A minibinder against a wheat PH domain-containing protein

The target was a PH domain-containing protein from Triticum.

Target sequence: MAPPATRQPMYRILCKAGEESFSLAARDGKVCLVRNDRDDDTQHWIKDMKYSIRVKDEEGYPAMALVNKASGEALKHSLGQSHPVLLTRYNPDILDESVLWTESRDVGAGYRCIRMVNNIYLNFDALHGDKDHGGVRDGTTLILWEWTEGDNQRWKIVAW

Starting binder sequence: QEERFGGFFSKAEVMKEIREYLKEEGLEKYEKEFEEVLKQAKNMSEFNKLFDKLERKVFRRERQ

A model of the two together, with the target as the first chain:
Amino acid sequence: MAPPATRQPMYRILCKAGEESFSLAARDGKVCLVRNDRDDDTQHWIKDMKYSIRVKDEEGYPAMALVNKASGEALKHSLGQSHPVLLTRYNPDILDESVLWTESRDVGAGYRCIRMVNNIYLNFDALHGDKDHGGVRDGTTLILWEWTEGDNQRWKIVAW
Amino acid sequence: QEERFGGFFSKAEVMKEIREYLKEEGLEKYEKEFEEVLKQAKNMSEFNKLFDKLERKVFRRERQ
């Protein structure tokens, strides 16, 4: 029997930069950080592990898709360094590596990098979210970038 | 050991994304150079590196 649709586990994707006060959201077809709001499903994600056994990154970590609760779109790889993370229609019945990501090892205090499954050297970066640029704010764009050890590249995927 | 088909399967989709990007940036004249990068790359990691290098070179050309 299928579980009730209204009780599917949901996650928030919190950035260390901004003291975990901001979550990734799908806003107007784009991925950005927004202030936490427990009633806003555009900042809630489903962690789909359907392909986690079949697909691993080069370090052996299991793949996941991150699917927006409100739009049903998955976080999608872009063209690479400096380019925004995209949103795309999610079809769970087709293995599409471009919507698959992995979490790194713990990079301190339970934070991890979230990397392209097929290129672990590009990871989630909150654009200009480092201390030198004033930190994360509402509307901060999510991009792909090389590992800089910055707080704006350190994430927690937290069950809601 | 099976090869990962995601990268291979997605080359047509990556090329579509490249075309859209170039159109948005007004850089359509570089389409063939970027297509060659995609054809040359053996995997996604190599593609991302080659793409970034070409992109930087193109932006330098356009700044003149």
């Amino acid at each position: 029997m299928a579980p009730p649709a209204t009780r599917q586990p949901m996650y928030r994707i919190l950035c260390k930069a901004g003291e975990e006060s901001f979550s990734l959201a799908a806003r107007d077809g784009k991925v950005c950080l927004v202030r936490n709001d427990r009633d806003d499903d555009t900042q809630h994600w489903i962690k789909d592990m359907k392909y986690s056994i079949r697909v691993k990154d080069e370090e052996g970590y299991p793949a996941m898709a991150l699917v927006n609760k409100a739009s049903g779109e998955a976080l999608k790889h872009s063209l690479g360094q400096s380019h925004p993370v995209l949103l795309t229609r999610y079809n769970p019945d087709i293995l599409d590596e471009s919507v698959l990501w992995t979490e790194s090892r713990d990079v301190g205090a339970g934070y991890r990098c979230i990397r392209m499954v097929n290129n672990i050297y590009l990871n989630f970066d909150a654009l200009h979210g480092d201390k030198d640029h004033g930190g994360v704010r509402d509307g901060t764009t999510l991009i792909l970038w090389e590992w800089t050890e910055g707080d704006n590249q350190r994430w927690k995927i937290v069950a809601w | 050991q099976e090869e990962r088909f995601g990268g291979f399967f997605s080359k047509a989709e990556v090329m579509k994304e490249i075309r859209e990007y170039l159109k948005e940036e007004g850089l359509e004249k570089y389409e063939k150079e970027f297509e060659e990068v995609l054809k040359q790359a053996k995997n996604m990691s190599e593609f991302n590196k080659l793409f970034d290098k070409l992109e930087r070179k193109v932006f330098r050309r356009e700044r003149q």

All structures and binding effects below were computed rather than measured, so however plausible, they remain predictions.

1. The first variant changed binder glycine 7, a loop residue that grazed target Glu97, to arginine. Predicted affinity decreased sharply. The model could not place the binder reliably, perhaps because the loop needed glycine's small size or backbone flexibility.

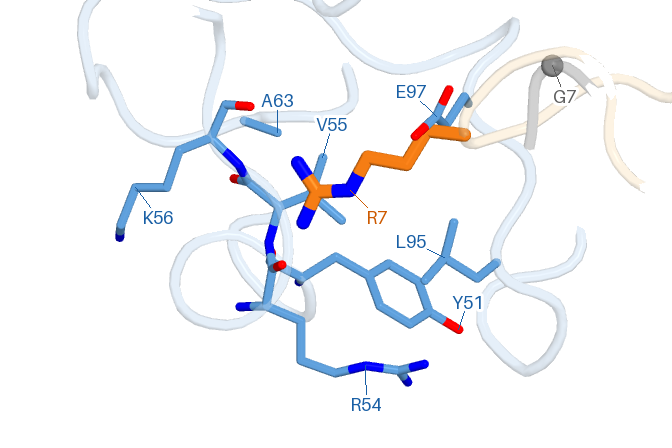
Glycine 7 to arginine, overlaid on the earlier pose near target Leu95 and Glu97, with the old side chain gray, the new one orange and target residues blue. Only one of the repeated predictions is pictured each time, with dashes for its possible hydrogen bonds; the description keeps to bonds found in a majority of the models.

2. Glutamate 17, in the binder's first helix, formed a salt bridge with target Lys76 and was changed to aspartate. This variant was predicted to bind far worse, and its placement was uncertain. Aspartate kept the charge but was one methylene shorter, which suggested that reach mattered.

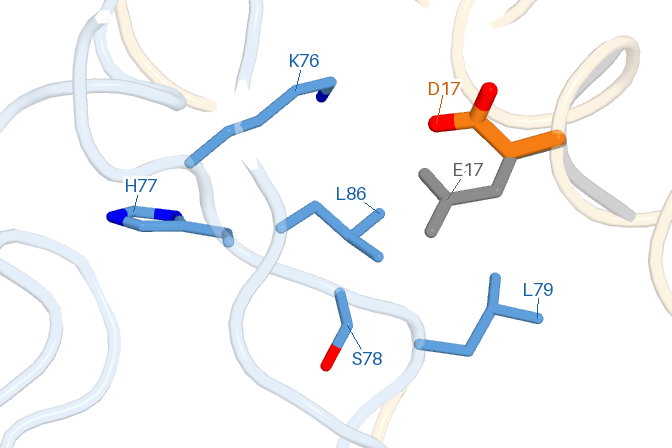
Glutamate 17 to aspartate, overlaid on the earlier pose near target Lys76 and Leu79.

3. Two binder edits came together: arginine 4 to serine and isoleucine 18 to aspartate. Arg4, in the first strand, had no lasting target contact, while Ile18, in the first helix, brushed target Leu79. The pair ranked much worse, with no dependable binding mode. A charge beside the leucine may have been costly, but neither edit was isolated.

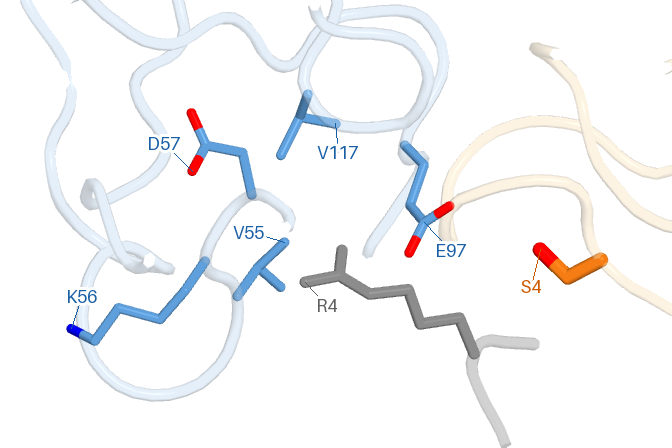
Arginine 4 to serine, overlaid on the earlier pose near target Lys56, Asp57 and Glu97.

4. In the binder's third helix, glutamate 55, hydrogen-bonded to target His83, was changed to glutamine. The edit was predicted to be strongly deleterious. Gln55 kept a hydrogen bond and also lay against His83, but the binder shifted. Since the two side chains are nearly the same shape, the lost negative charge was a plausible cause.

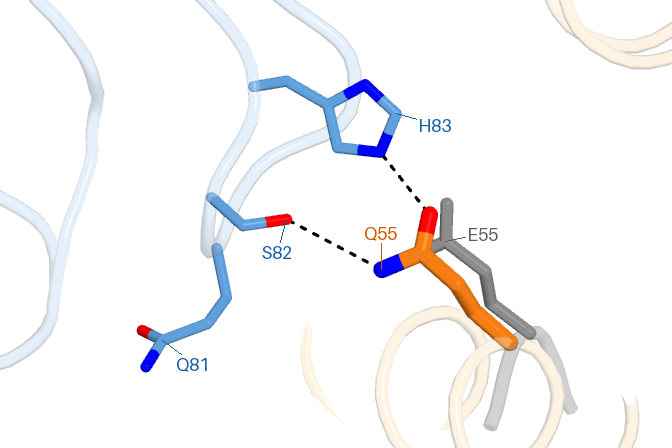
Glutamate 55 to glutamine, beside target Gln81, Ser82 and His83.

5. This variant changed methionine 44 to phenylalanine and asparagine 48 to isoleucine, both in the binder's third helix. Met44 had rested on target Met116 and Asn118; Asn48 had touched target Leu122 and hydrogen-bonded to target Asn119 and the Leu79 backbone. By the model, binding became far less likely, and no reliable complex emerged. Isoleucine could not supply those side-chain hydrogen bonds, and the rigid ring may have fitted poorly; either could have been responsible.

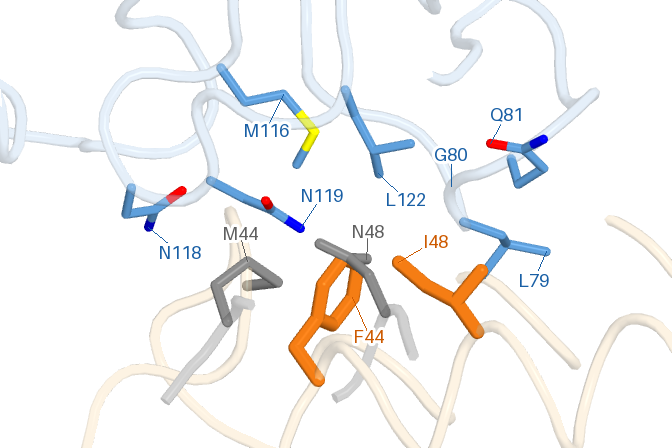
Methionine 44 to phenylalanine and asparagine 48 to isoleucine, near target Leu79, Met116, Asn118 and Asn119.

6. Binder asparagine 48, with its two hydrogen bonds, went to aspartate, and aspartate 52, which lay against target Gln81 one helical turn along, went to alanine. Predicted affinity decreased. Asp48 still touched target Leu122 but traded both hydrogen bonds for one to the target's Gln81 backbone, and Ala52 made no lasting contact. Losing the amide's donor group or the Gln81 packing could each have explained the decline.

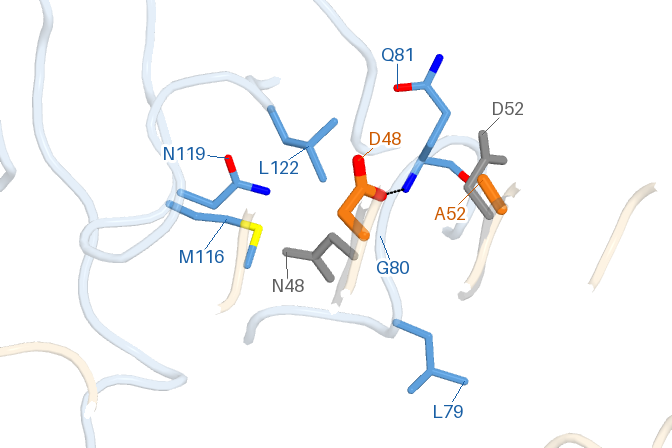
Asparagine 48 to aspartate and aspartate 52 to alanine, near target Leu79, Gln81, Asn119 and Leu122.

7. Binder glutamate 17, the partner of target Lys76, was changed to phenylalanine. The variant ranked far below the running best and could not be docked with confidence. An aromatic ring apparently could not replace the salt bridge, even with target Leu79 nearby.

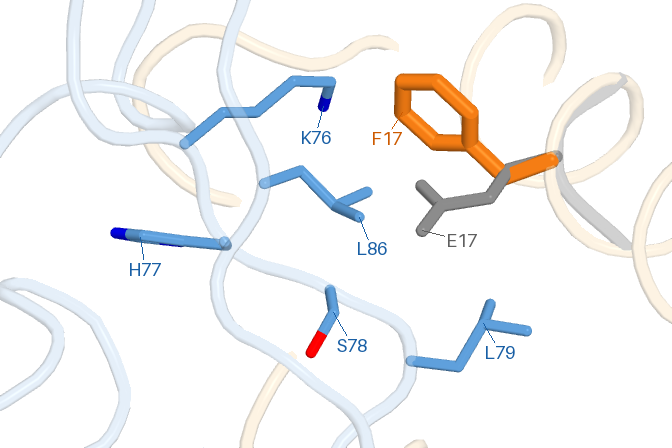
Glutamate 17 to phenylalanine, overlaid on the earlier pose near target Lys76 and Leu79.

8. The same salt-bridging position was edited again, glutamate 17 to arginine. Binding was predicted to be much worse, with no trustworthy placement. The edit removed the carboxylate and probably added repulsion from target Lys76.

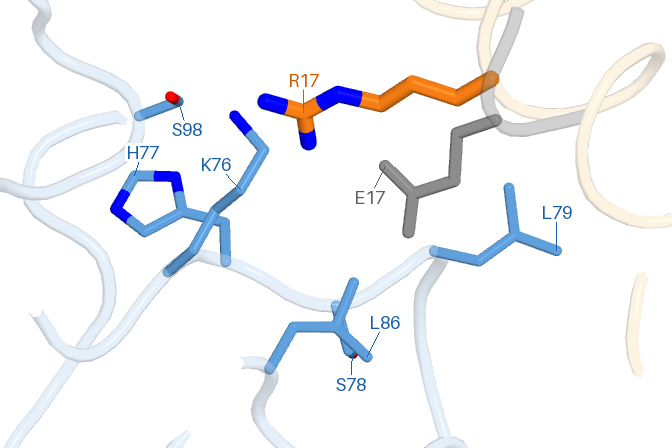
Glutamate 17 to arginine, near target Lys76, Ser78 and Leu79.

9. Valine 14, in the binder's first helix, only skimmed target Leu79 and was changed to tryptophan. A large decrease in predicted affinity followed. Trp14 lay against target His77, Ser78 and Leu79, and binder Phe9 gained contact with target Asp96, but the binder moved and its Glu17 lost the salt bridge to target Lys76. The bulky ring seemed to have won new packing at the expense of a more valuable interaction.

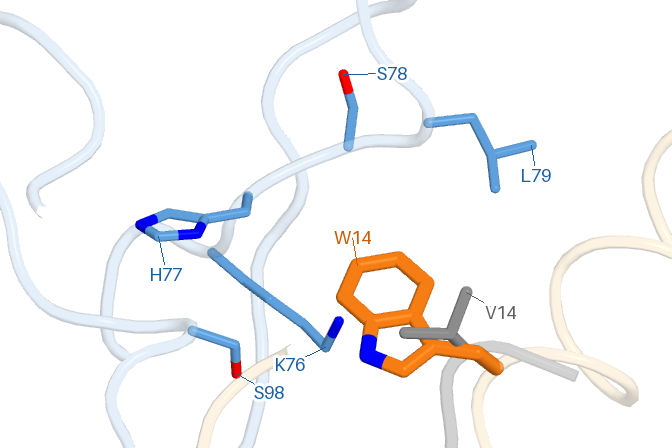
Valine 14 to tryptophan, beside target Lys76, His77, Ser78 and Leu79.

10. Binder valine 14 to isoleucine was combined with phenylalanine 51 to histidine. Val14 had lightly touched target Leu79, and Phe51, in the third helix, had packed against it. The variant was far less likely to bind, by the model, and its position was unresolved. A smaller, polar ring probably suited the leucine less well, although extra bulk at position 14 may also have contributed.

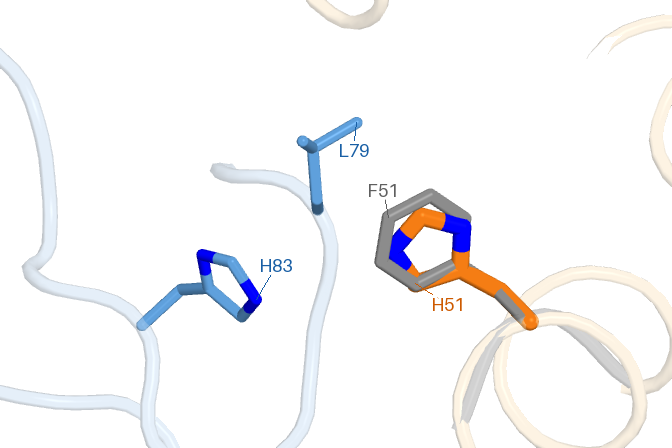
Phenylalanine 51 to histidine, overlaid on the earlier pose near target Leu79 and His83.

11. Binder aspartate 52, resting against target Gln81, was changed to glutamate. Predicted affinity increased, and this variant became the running best, carrying Glu52 forward. Glu52 touched the same glutamine, so the contacts did not explain the gain. The longer side chain may have fitted more comfortably, and glutamate generally favors helices more than aspartate does.

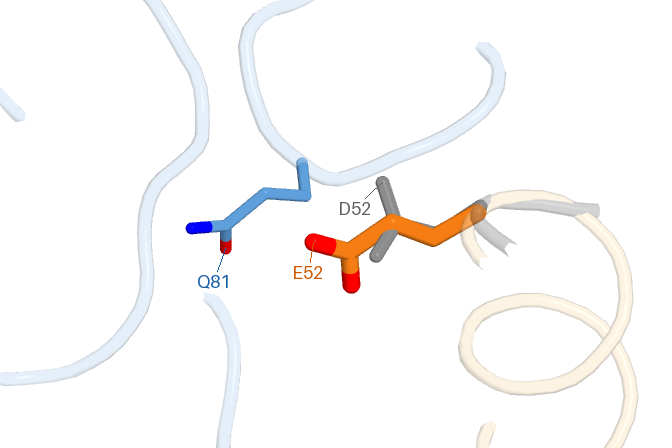
Aspartate 52 to glutamate, beside target Gln81.

12. The binder's glycine 6 went to aspartate and its glutamate 17 to methionine. Gly6, in the first strand, had no persistent target contact, whereas Glu17 paired with target Lys76. The edits were predicted to be highly deleterious and left no credible pose. Methionine offered length without charge, consistent with a need for both at position 17, though Asp6 could have done harm too.

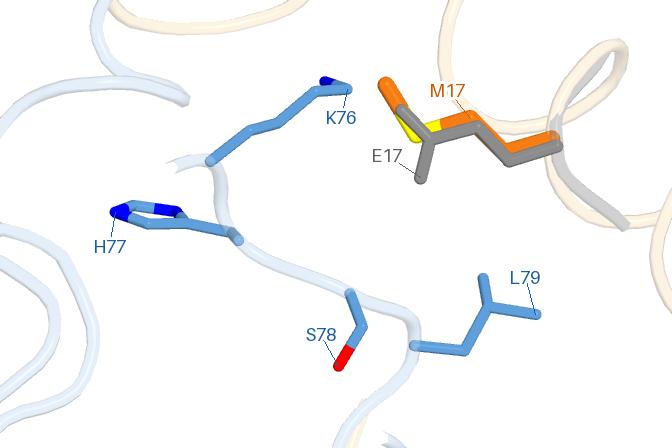
Glutamate 17 to methionine, overlaid on the earlier pose near target Lys76 and Leu79.

13. Glutamine 1 to aspartate was paired with glutamate 55 to serine. Gln1, at the binder's N-terminus, made no consistent target contact, and Glu55 hydrogen-bonded to target His83. This variant ranked much worse and lacked a reliable binding mode. The short, neutral serine was the likelier cause, but the two edits were not separated.

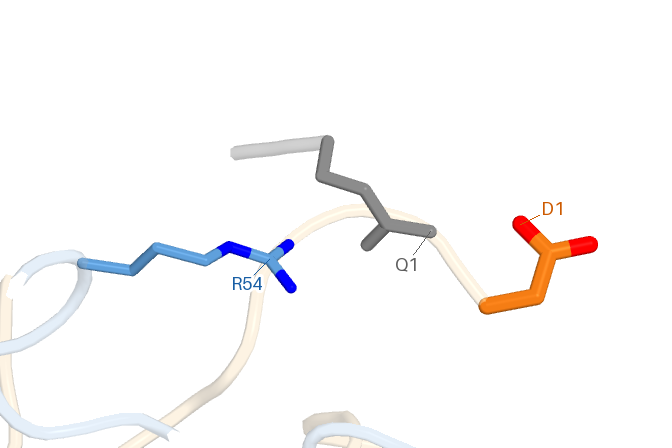
Glutamine 1 to aspartate, overlaid on the earlier pose near target Arg54.

14. In the binder's third helix, phenylalanine 47 went to leucine and asparagine 48 to glutamine. Phe47 had pressed against target Leu79, while Asn48 had bonded to that residue's backbone and to target Asn119. Predicted affinity decreased steeply. Leu47 lost steady contact. Gln48 kept the Asn119 bond, switched its backbone bond to target Ser78, and touched target Leu79, Gly80, Met116 and Leu122. The binder shifted: its Ile18 settled against Leu79, but Glu17 lost its salt bridge and Met44 left target Met116 and Asn118. The longer amide, the missing ring or both may have pulled the interface out of register.

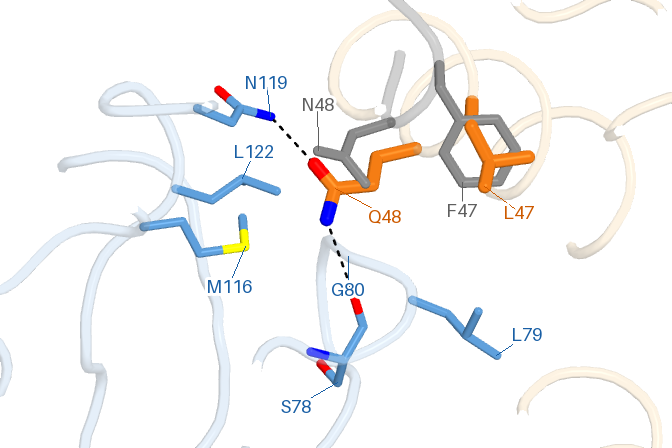
Phenylalanine 47 to leucine and asparagine 48 to glutamine, near target Ser78, Leu79, Met116 and Asn119.

15. Binder glutamate 55, the hydrogen-bond partner of target His83, was changed to arginine. The model made binding far less likely and found no convincing placement. Together with the glutamine and serine variants, this suggested a preference for negative charge beside the histidine.

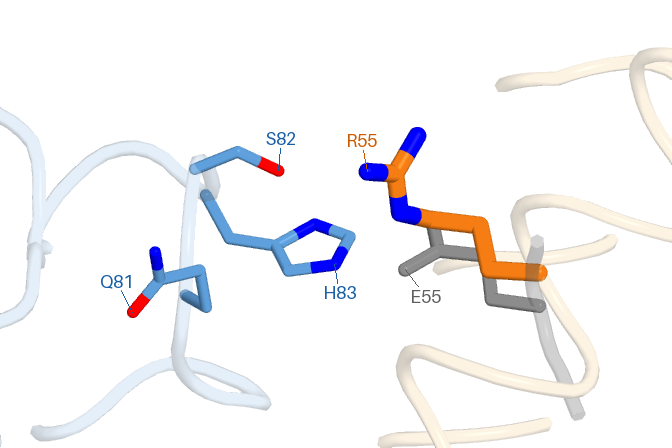
Glutamate 55 to arginine, near target Gln81, Ser82 and His83.

16. In the binder's second strand, phenylalanine 8 went to glycine and phenylalanine 9 to valine. Phe8 had lain against target Glu97, which Phe9 only grazed. The variant was predicted to bind better and became the running best. Gly8 lightly touched target Leu95 and Asp96, Val9 packed against Glu97, and binder Gly7 formed a backbone-to-backbone hydrogen bond with Glu97. Removing two large rings may have let the binder settle closer to this acidic loop, but neither edit could be credited alone.

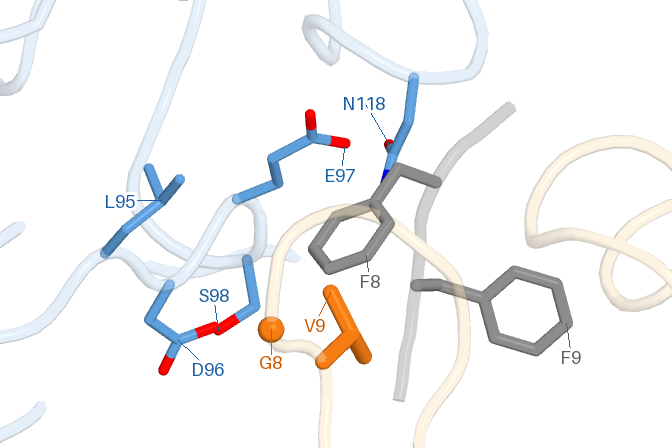
Phenylalanine 8 to glycine and phenylalanine 9 to valine, near target Leu95, Asp96 and Glu97.

The best design overall was variant 16, which ranked better than the start and had a confidently predicted interface. It carried three edits: phenylalanine 8 to glycine, phenylalanine 9 to valine and aspartate 52 to glutamate.

Final binder sequence: QEERFGGGVSKAEVMKEIREYLKEEGLEKYEKEFEEVLKQAKNMSEFNKLFEKLERKVFRRERQ

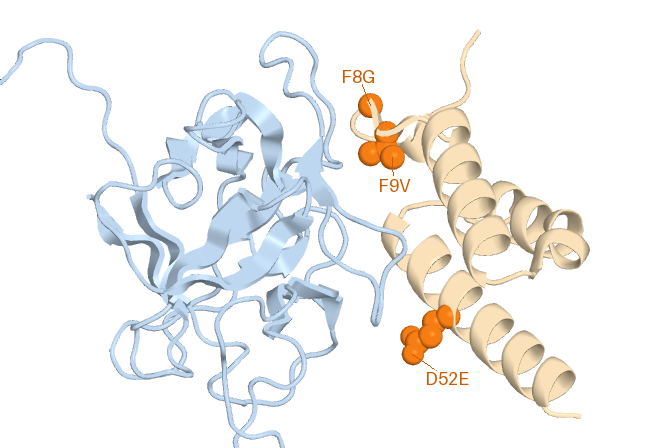
The whole final complex, with the target pale blue, the binder pale orange and side chains that differ from the start as orange spheres.

For this target, the predictions favored glutamate at binder position 17, facing target Lys76, and at 55, facing target His83; every replacement tried at either ranked far worse. They also favored glutamate over aspartate at 52, against target Gln81. Binder Tyr21, Phe47 and Phe51 gave target Leu79 an aromatic surround, while binder Asn48 hydrogen-bonded to the target's Leu79 backbone and Asn119. Binder Met44 and Ser45 covered target Met116, Asn118 and Asn119. Support for these aromatic and neighboring residues was less direct, since they were edited only in pairs or not at all. Beside the target's Glu97 loop, the model preferred the small binder residues Gly7, Gly8 and Val9. It disfavored arginine at 7, tryptophan at 14, and added contacts that came with a shifted binder and a broken salt bridge to target Lys76.